Researcher: The target is a RelE family toxin of a type II toxin-antitoxin system, from an unclassified Microbacterium, and this may be one domain of it: MNWVTSFADSAWRDFDGLPPKIAQAIVEFTVHTLPENPLRMSKPLLEDFEGLQSARRGDYRVLFYLEEPNQLIVVRARHRRDAYRPPAPGMN

The starting binder is an antibody Fv, numbered sequentially along each chain: VH: EVQLQQSGPELEKPGASVKISCKASGYTFTSYHINWVKQSNGKSLEWIGNIYPGDGDTSYNQKFKGRATLTVDKSSSTAYMQLKSLTSEDSAVYYCARSVVPGSRFDYWGQGTTLTVSS VL: DIQMTQSPASLSASVGETVTITCRASKNLGLGLAWYQQKQGKSPQLLVYNADHLWEGVPSRFSGSGSGTQFSLKINSLQPEDFGSYYCQHLRDSSTTFGGGTKLEIK

Modelled complex:
Amino acid sequence: MNWVTSFADSAWRDFDGLPPKIAQAIVEFTVHTLPENPLRMSKPLLEDFEGLQSARRGDYRVLFYLEEPNQLIVVRARHRRDAYRPPAPGMN
Amino acid sequence: EVQLQQSGPELEKPGASVKISCKASGYTFTSYHINWVKQSNGKSLEWIGNIYPGDGDTSYNQKFKGRATLTVDKSSSTAYMQLKSLTSEDSAVYYCARSVVPGSRFDYWGQGTTLTVSS
Amino acid sequence: DIQMTQSPASLSASVGETVTITCRASKNLGLGLAWYQQKQGKSPQLLVYNADHLWEGVPSRFSGSGSGTQFSLKINSLQPEDFGSYYCQHLRDSSTTFGGGTKLEIK
């Protein structure tokens, strides 16, 4: 299955707050690597974050969800210390 | 099979309003955004705005704010664009197009609706 | 708003030639760029997304490249069905803009 990466506005706001080199590396990961097997490369989140997956890229976490049939929607990209801070990002 | 079927050509006078429809099929209507695009002179593409049918949330290009209104009818899987206070500069082809989120690629497009505004 | 500058505005080429169309953005897009083909009298159709991924059913003679502010669409071994207009679009935020288009004509 060919997963197609998209970025929500919340993800772009997160990228704007990251050092440019880190943001570029995460964008590259989410476009070129993560789509190969997103569920294997991530873990499901629970409670307030239910429905989201979290993938690791170094000290950073990429939160995303999958939408039928093959959509991968990135909603958060933050350092691990802030990645799970409420409220959870919207899924839509 | 994802399809977006638009309403037919429109001919209007300056100062009038028009409402163009875009009927979606082949996917979950409430899970994808509908975008509207103006094509002038068979060349220039301008984004007008989008609407999320799931909650009716809208976003507009500043150039069209106050003149364009985007709505949906979830029961018929149909999106609408209303354009008010028409001028000859509004003569164009208008497209609806689907995206999974705002600011992502437009993967499926309607066939276009030609609007002619003549004095 | 992000300005998208597309060049050339028009291009004539023969079947079998290789052509390249470029798109420059006023803001770093990362990989957030798409390309569309519009044949005369038809709606635009998605060719490339995320700078270098071919949409389903797009022939492999098309390829996208670039990142940041400079992007290219390359068409190898032009075919008669490739004539039309090509547009880039940024995928950086909801207030999206398109390049001015490139009209590709057969020589």

How does it sit?

Modeller: The complexes are computed models, so every structure and outcome here is a prediction, not a measurement. VH lies against the target's strands and nearby loops, with CDR-H3 reaching Val4, Ser6, Gln71 and Ile73, CDR-H1 hydrogen bonding to Glu67 and Glu68, and CDR-H2 meeting Asn92. VL covers the helical side. Its CDR-L1 and CDR-L2 contact Val27, Glu28, Val31 and His32, along with Thr5 on a strand, while CDR-L3 meets Trp12 and Asp16.

Researcher: Take VH D55W. Asp55, in CDR-H2, has no steady contact with the target. Does the variant gain or lose affinity compared with the starting design, our incumbent?

Modeller: It is predicted to lose a great deal. No reliable placement emerges, so there are no new contacts to read. A large indole replacing a small, charged side chain might disturb the loop, but that is conjecture.

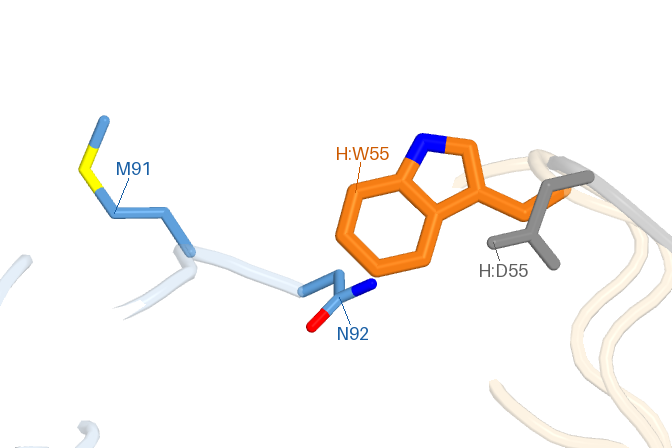
VH D55W overlaid on the earlier pose near target Met91 and Asn92, with the old side chain gray, the new one orange and target residues blue. Here and below, any dashes link polar atoms that lie close in one sampled model; the description keeps to bonds found in a majority of the models.

Researcher: VH His33, in CDR-H1, only grazes the target's Asn92. Does H33Y tighten or loosen the modelled complex?

Modeller: It loosens it greatly, and the binding arrangement becomes uncertain. The histidine's faint contact does not explain so large an effect.

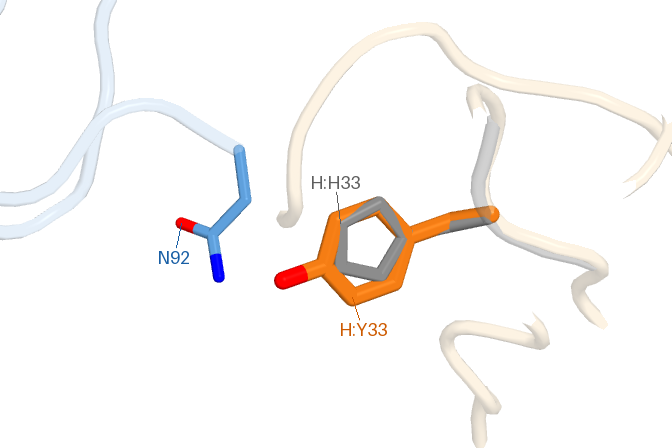
VH H33Y overlaid on the earlier pose, beside target Asn92.

Researcher: Could H33Y together with VH R105P boost binding? Arg105, in CDR-H3, rests on the target's Val4 and hydrogen bonds to Ser6 and Gln71.

Modeller: No, the pair is predicted to reduce binding. Tyr33 still just brushes Asn92, and Pro105, which has no hydrogen bond donor, only skims Ser6. VH Ser31 also loses its bond to Glu67, and VH Tyr32 its packing on Gln71. Those losses may matter, but the drop is smaller than with H33Y alone, so I cannot simply blame the proline.

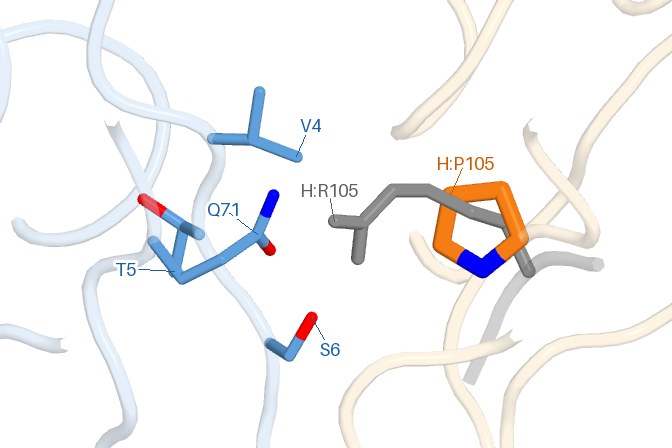
VH R105P with target Val4, Thr5, Ser6 and Gln71.

Researcher: VH Tyr52, in CDR-H2, lies against the target's Asn92. Does Y52F weaken or strengthen the association?

Modeller: It weakens it sharply in the prediction, leaving no trustworthy pose. Only a hydroxyl is removed, and it has no evident hydrogen bond to the target, so the cause is unclear.

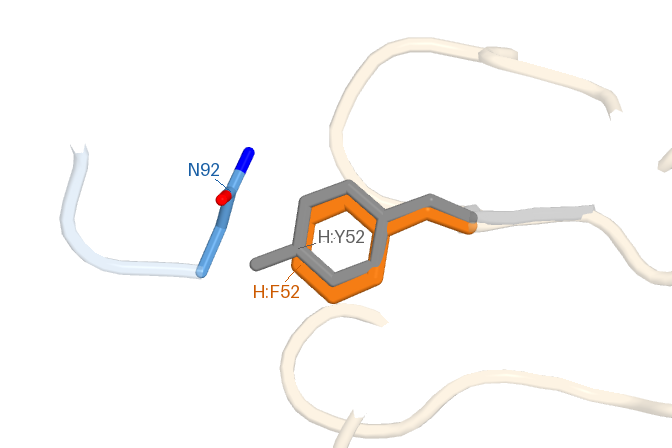
VH Y52F overlaid on the earlier pose, next to target Asn92.

Researcher: In CDR-L3, VL Arg92 stacks against the target's Trp12, bonds to it through the backbone and forms a salt bridge with Asp16. VL Asp93 is in faint contact with Asp9. After R92Y and D93I, how well does the binder bind?

Modeller: Probably far less well, and the model cannot place it with confidence. Tyrosine cannot supply the positive charge that pairs with Asp16, which is a plausible cost, though the isoleucine could be responsible too.

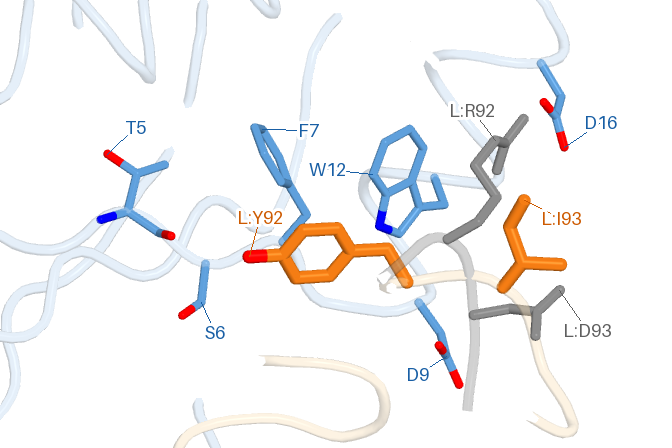
VL R92Y and D93I overlaid on the earlier pose, with target residues including Asp9, Trp12 and Asp16.

Researcher: VH Tyr32 hydrogen bonds to the backbone of target Glu68 and leans on Gln71, while VL Ser94 grazes Asp9. Does combining VH Y32M with VL S94K gain or lose affinity?

Modeller: Predicted affinity falls steeply, with no dependable pose. Methionine lacks both the ring and the hydroxyl of tyrosine, and lysine adds length and charge to CDR-L3. Either could be at fault.

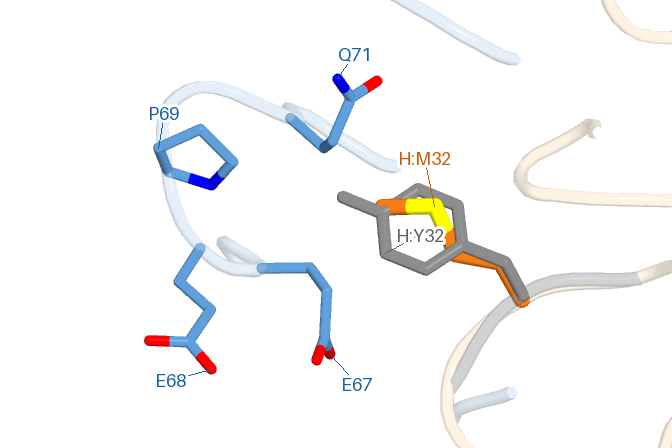
VH Y32M overlaid on the earlier pose, with target Glu67, Glu68, Pro69 and Gln71.

Researcher: Now pair VH H33Y with VL G30L. His33 has its light touch on Asn92, and Gly30, in CDR-L1, scarcely reaches the target's Gln24. Is the modelled complex tighter or looser?

Modeller: Much tighter, and this variant becomes the incumbent, with both substitutions carried forward. Leu30 nestles against Trp12, Phe15, Ala23, Gln24 and Val27, a largely hydrophobic helical patch that glycine has no side chain to fill. Tyr33 remains marginal at Asn92, while VH Thr28 loses its bond to Glu68 and VH Tyr32 its packing on Gln71. Burying that patch is the likeliest explanation, especially as H33Y alone fares badly, but no variant tests the leucine by itself.

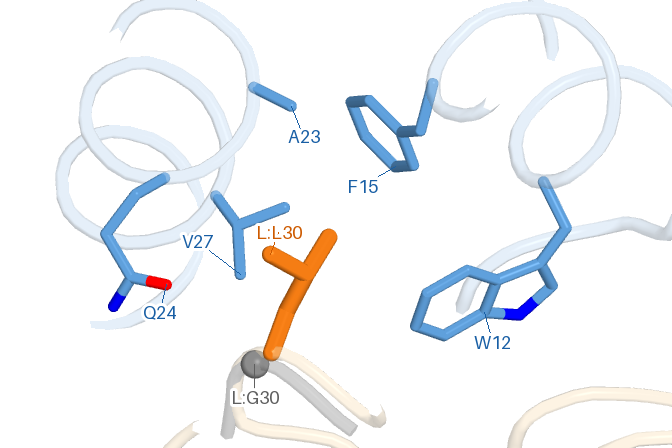
VL G30L with target Trp12, Phe15, Ala23, Gln24 and Val27.

Researcher: VL His53, in CDR-L2, sits against the target's Val31 and hydrogen bonds to its backbone. Could H53I boost binding over the new incumbent?

Modeller: Yes, binding is predicted to improve, and H53I joins the incumbent. Ile53 gives up the hydrogen bond but keeps the packing on Val31. A branched hydrocarbon probably suits that valine better than a polar ring, whose hydrogen bond may barely repay the cost of shedding water.

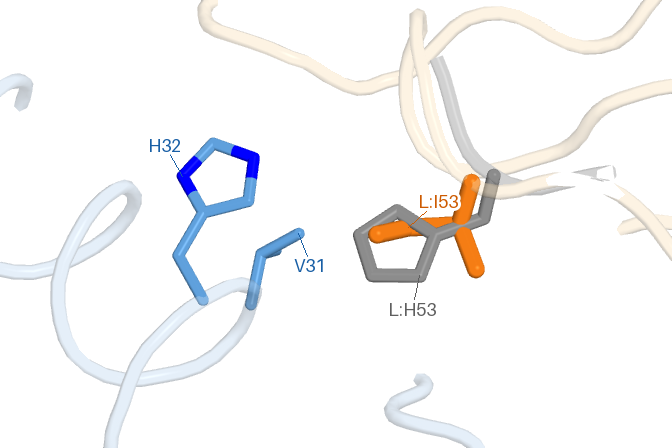
VL H53I with target Val31 and His32.

Researcher: VL Gly32, in CDR-L1, lightly touches the target's Trp12. Does G32S weaken or strengthen the association?

Modeller: The prediction is that it weakens it, so the glycine stays. Ser32 does press against Trp12, but the backbone hydrogen bond from VL Leu91 to that tryptophan disappears. Even a small side chain here seems to disturb how Trp12 meets CDR-L3, so an added contact can cost more than it brings.

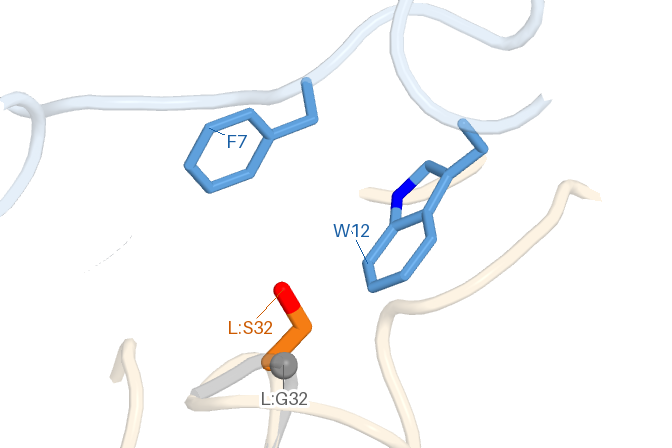
VL G32S with target Phe7 and Trp12.

Researcher: Consider VH R105P alone on this incumbent, where Arg105 still contacts Val4 and bonds to Ser6 and Gln71. How well does that bind?

Modeller: Probably about as well as before, and the incumbent is retained. Pro105 gives up those interactions and keeps just a trace of contact with Ser6. The arginine's bonds apparently add little net benefit in this design, perhaps because exposed polar groups are nearly as well served by water.

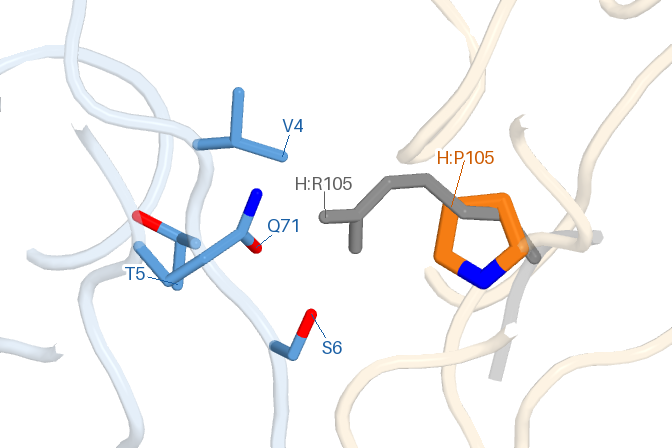
VH R105P with the target's Val4, Thr5, Ser6 and Gln71.

Researcher: VH Pro53, in CDR-H2, makes no lasting contact with the target. Does P53A gain or lose affinity?

Modeller: Neither; predicted affinity is essentially conserved, and the incumbent stands. Ala53 also stays clear of the target, and the loop seems to manage without proline's rigidity.

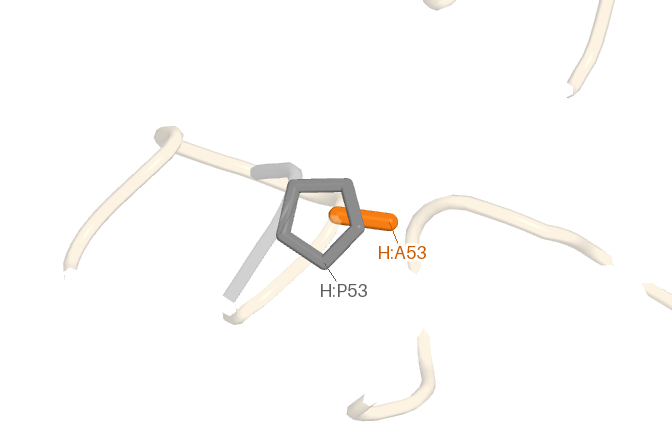
VH P53A, with no target residue near enough to be drawn.

Researcher: VH Val101, in CDR-H3, rests on the target's Ile73, and VL Ser94 brushes Asp9. Do VH V101A and VL S94G together tighten or loosen the modelled complex?

Modeller: They loosen it greatly, and neither is kept. Ala101 no longer holds contact with Ile73, and Gly94 still only brushes Asp9. A new hydrogen bond from VH Ser104 to Ser6 does not compensate. Lost hydrophobic packing is a reasonable suspect, but glycine may also make CDR-L3 more flexible, and the two effects cannot be separated.

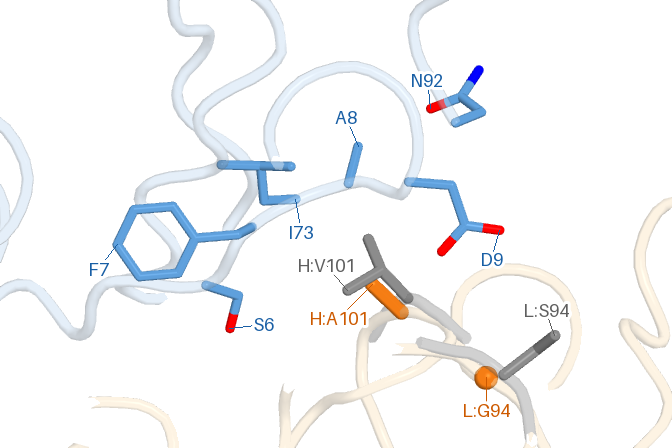
VH V101A and VL S94G with target residues including Ser6, Asp9 and Ile73.

Researcher: The neighboring VH Pro102 just grazes the target's Asp9. Could P102A boost binding?

Modeller: No, predicted binding stays about level, so the incumbent is unchanged. Ala102 has the same faint contact, which suggests the proline ring contributes little here.

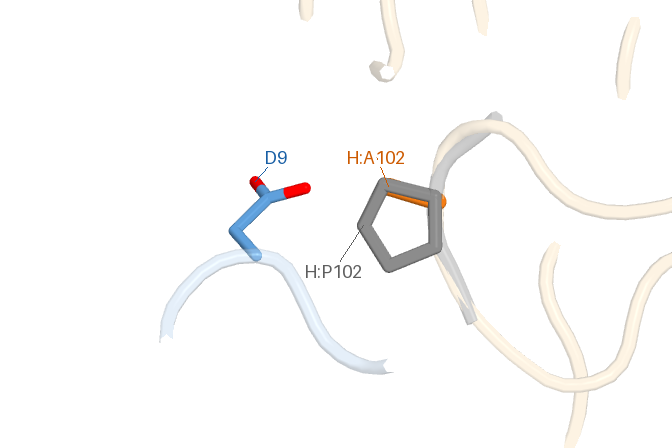
VH P102A beside target Asp9.

Researcher: What about VH Y52F on the present incumbent, where Tyr52 still lies against Asn92? Does it weaken or strengthen the association?

Modeller: It does neither in the model, and the tyrosine stays. Phe52 keeps only a slight touch on Asn92. The same substitution is very costly in the starting design's prediction, so its effect depends on the background. Possibly the added VL packing makes the pose less sensitive to small VH changes.

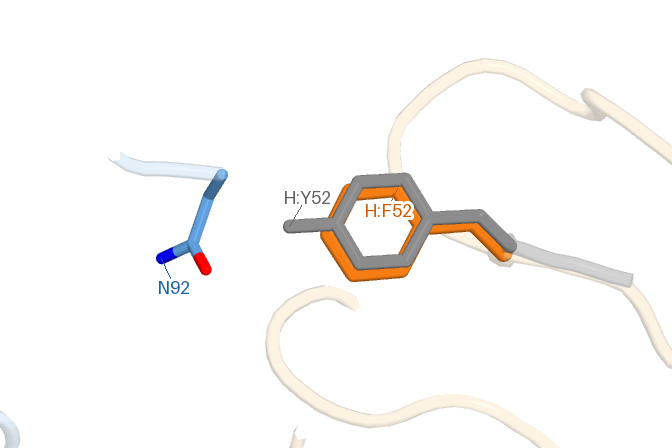
VH Y52F beside target Asn92.

Researcher: VL Leu31, in CDR-L1, lies across the target's Val27, Glu28 and Val31. After L31A, how well does the binder bind?

Modeller: Probably far less well, so the leucine is retained. Ala31 hardly reaches Val27 and leaves the other two, and VL Leu30 loses its contact with Gln24. This substitution comes alone, so it is good evidence that the leucine's bulk matters, likely by covering the helix's valines and steadying its neighbor.

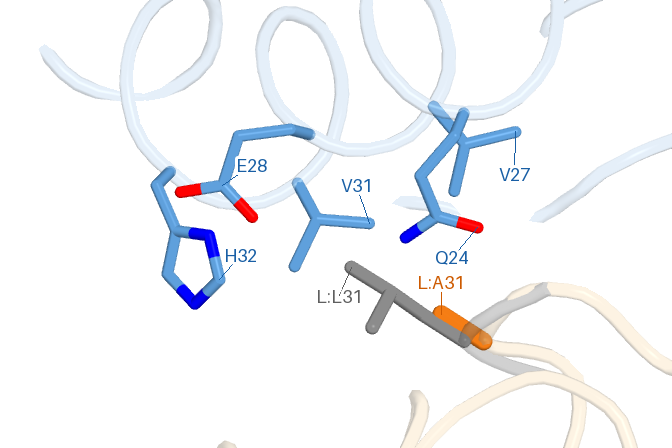
VL L31A with target Gln24, Val27, Glu28, Val31 and His32.

Researcher: Which design comes out best overall?

Modeller: The one carrying VH H33Y, VL G30L and VL H53I. It has a confidently modelled interface and is predicted to bind far better than the start. Its sequences are: VH: EVQLQQSGPELEKPGASVKISCKASGYTFTSYYINWVKQSNGKSLEWIGNIYPGDGDTSYNQKFKGRATLTVDKSSSTAYMQLKSLTSEDSAVYYCARSVVPGSRFDYWGQGTTLTVSS VL: DIQMTQSPASLSASVGETVTITCRASKNLLLGLAWYQQKQGKSPQLLVYNADILWEGVPSRFSGSGSGTQFSLKINSLQPEDFGSYYCQHLRDSSTTFGGGTKLEIK

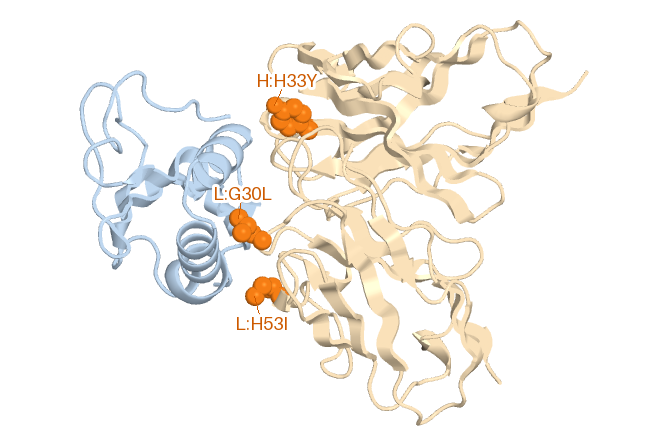
The whole final complex, with the target pale blue, the binder pale orange and side chains that differ from the start as orange spheres.

Researcher: So what does this target want from a binder?

Modeller: The predictions favor hydrophobic coverage of its helical face: leucine at VL 30 against the patch around Trp12, Phe15 and Val27, leucine at VL 31 across Val27 and Val31, and isoleucine at VL 53 on Val31. They favor glycine at VL 32, which preserves the bond from VL Leu91 to Trp12. VL Arg92, paired with Asp16, and VH Val101, on Ile73, look worth keeping, although each is only changed alongside another residue.

VH Arg105, Tyr52, Pro53 and Pro102 each tolerate the one replacement tried in the improved design, without predicted gain. The models argue against shrinking VL 31, adding a side chain at VL 32 and, at least in the starting design, placing tryptophan at VH 55 or making VH H33Y or Y52F alone. They also caution against assuming that a substitution behaves the same way in every background.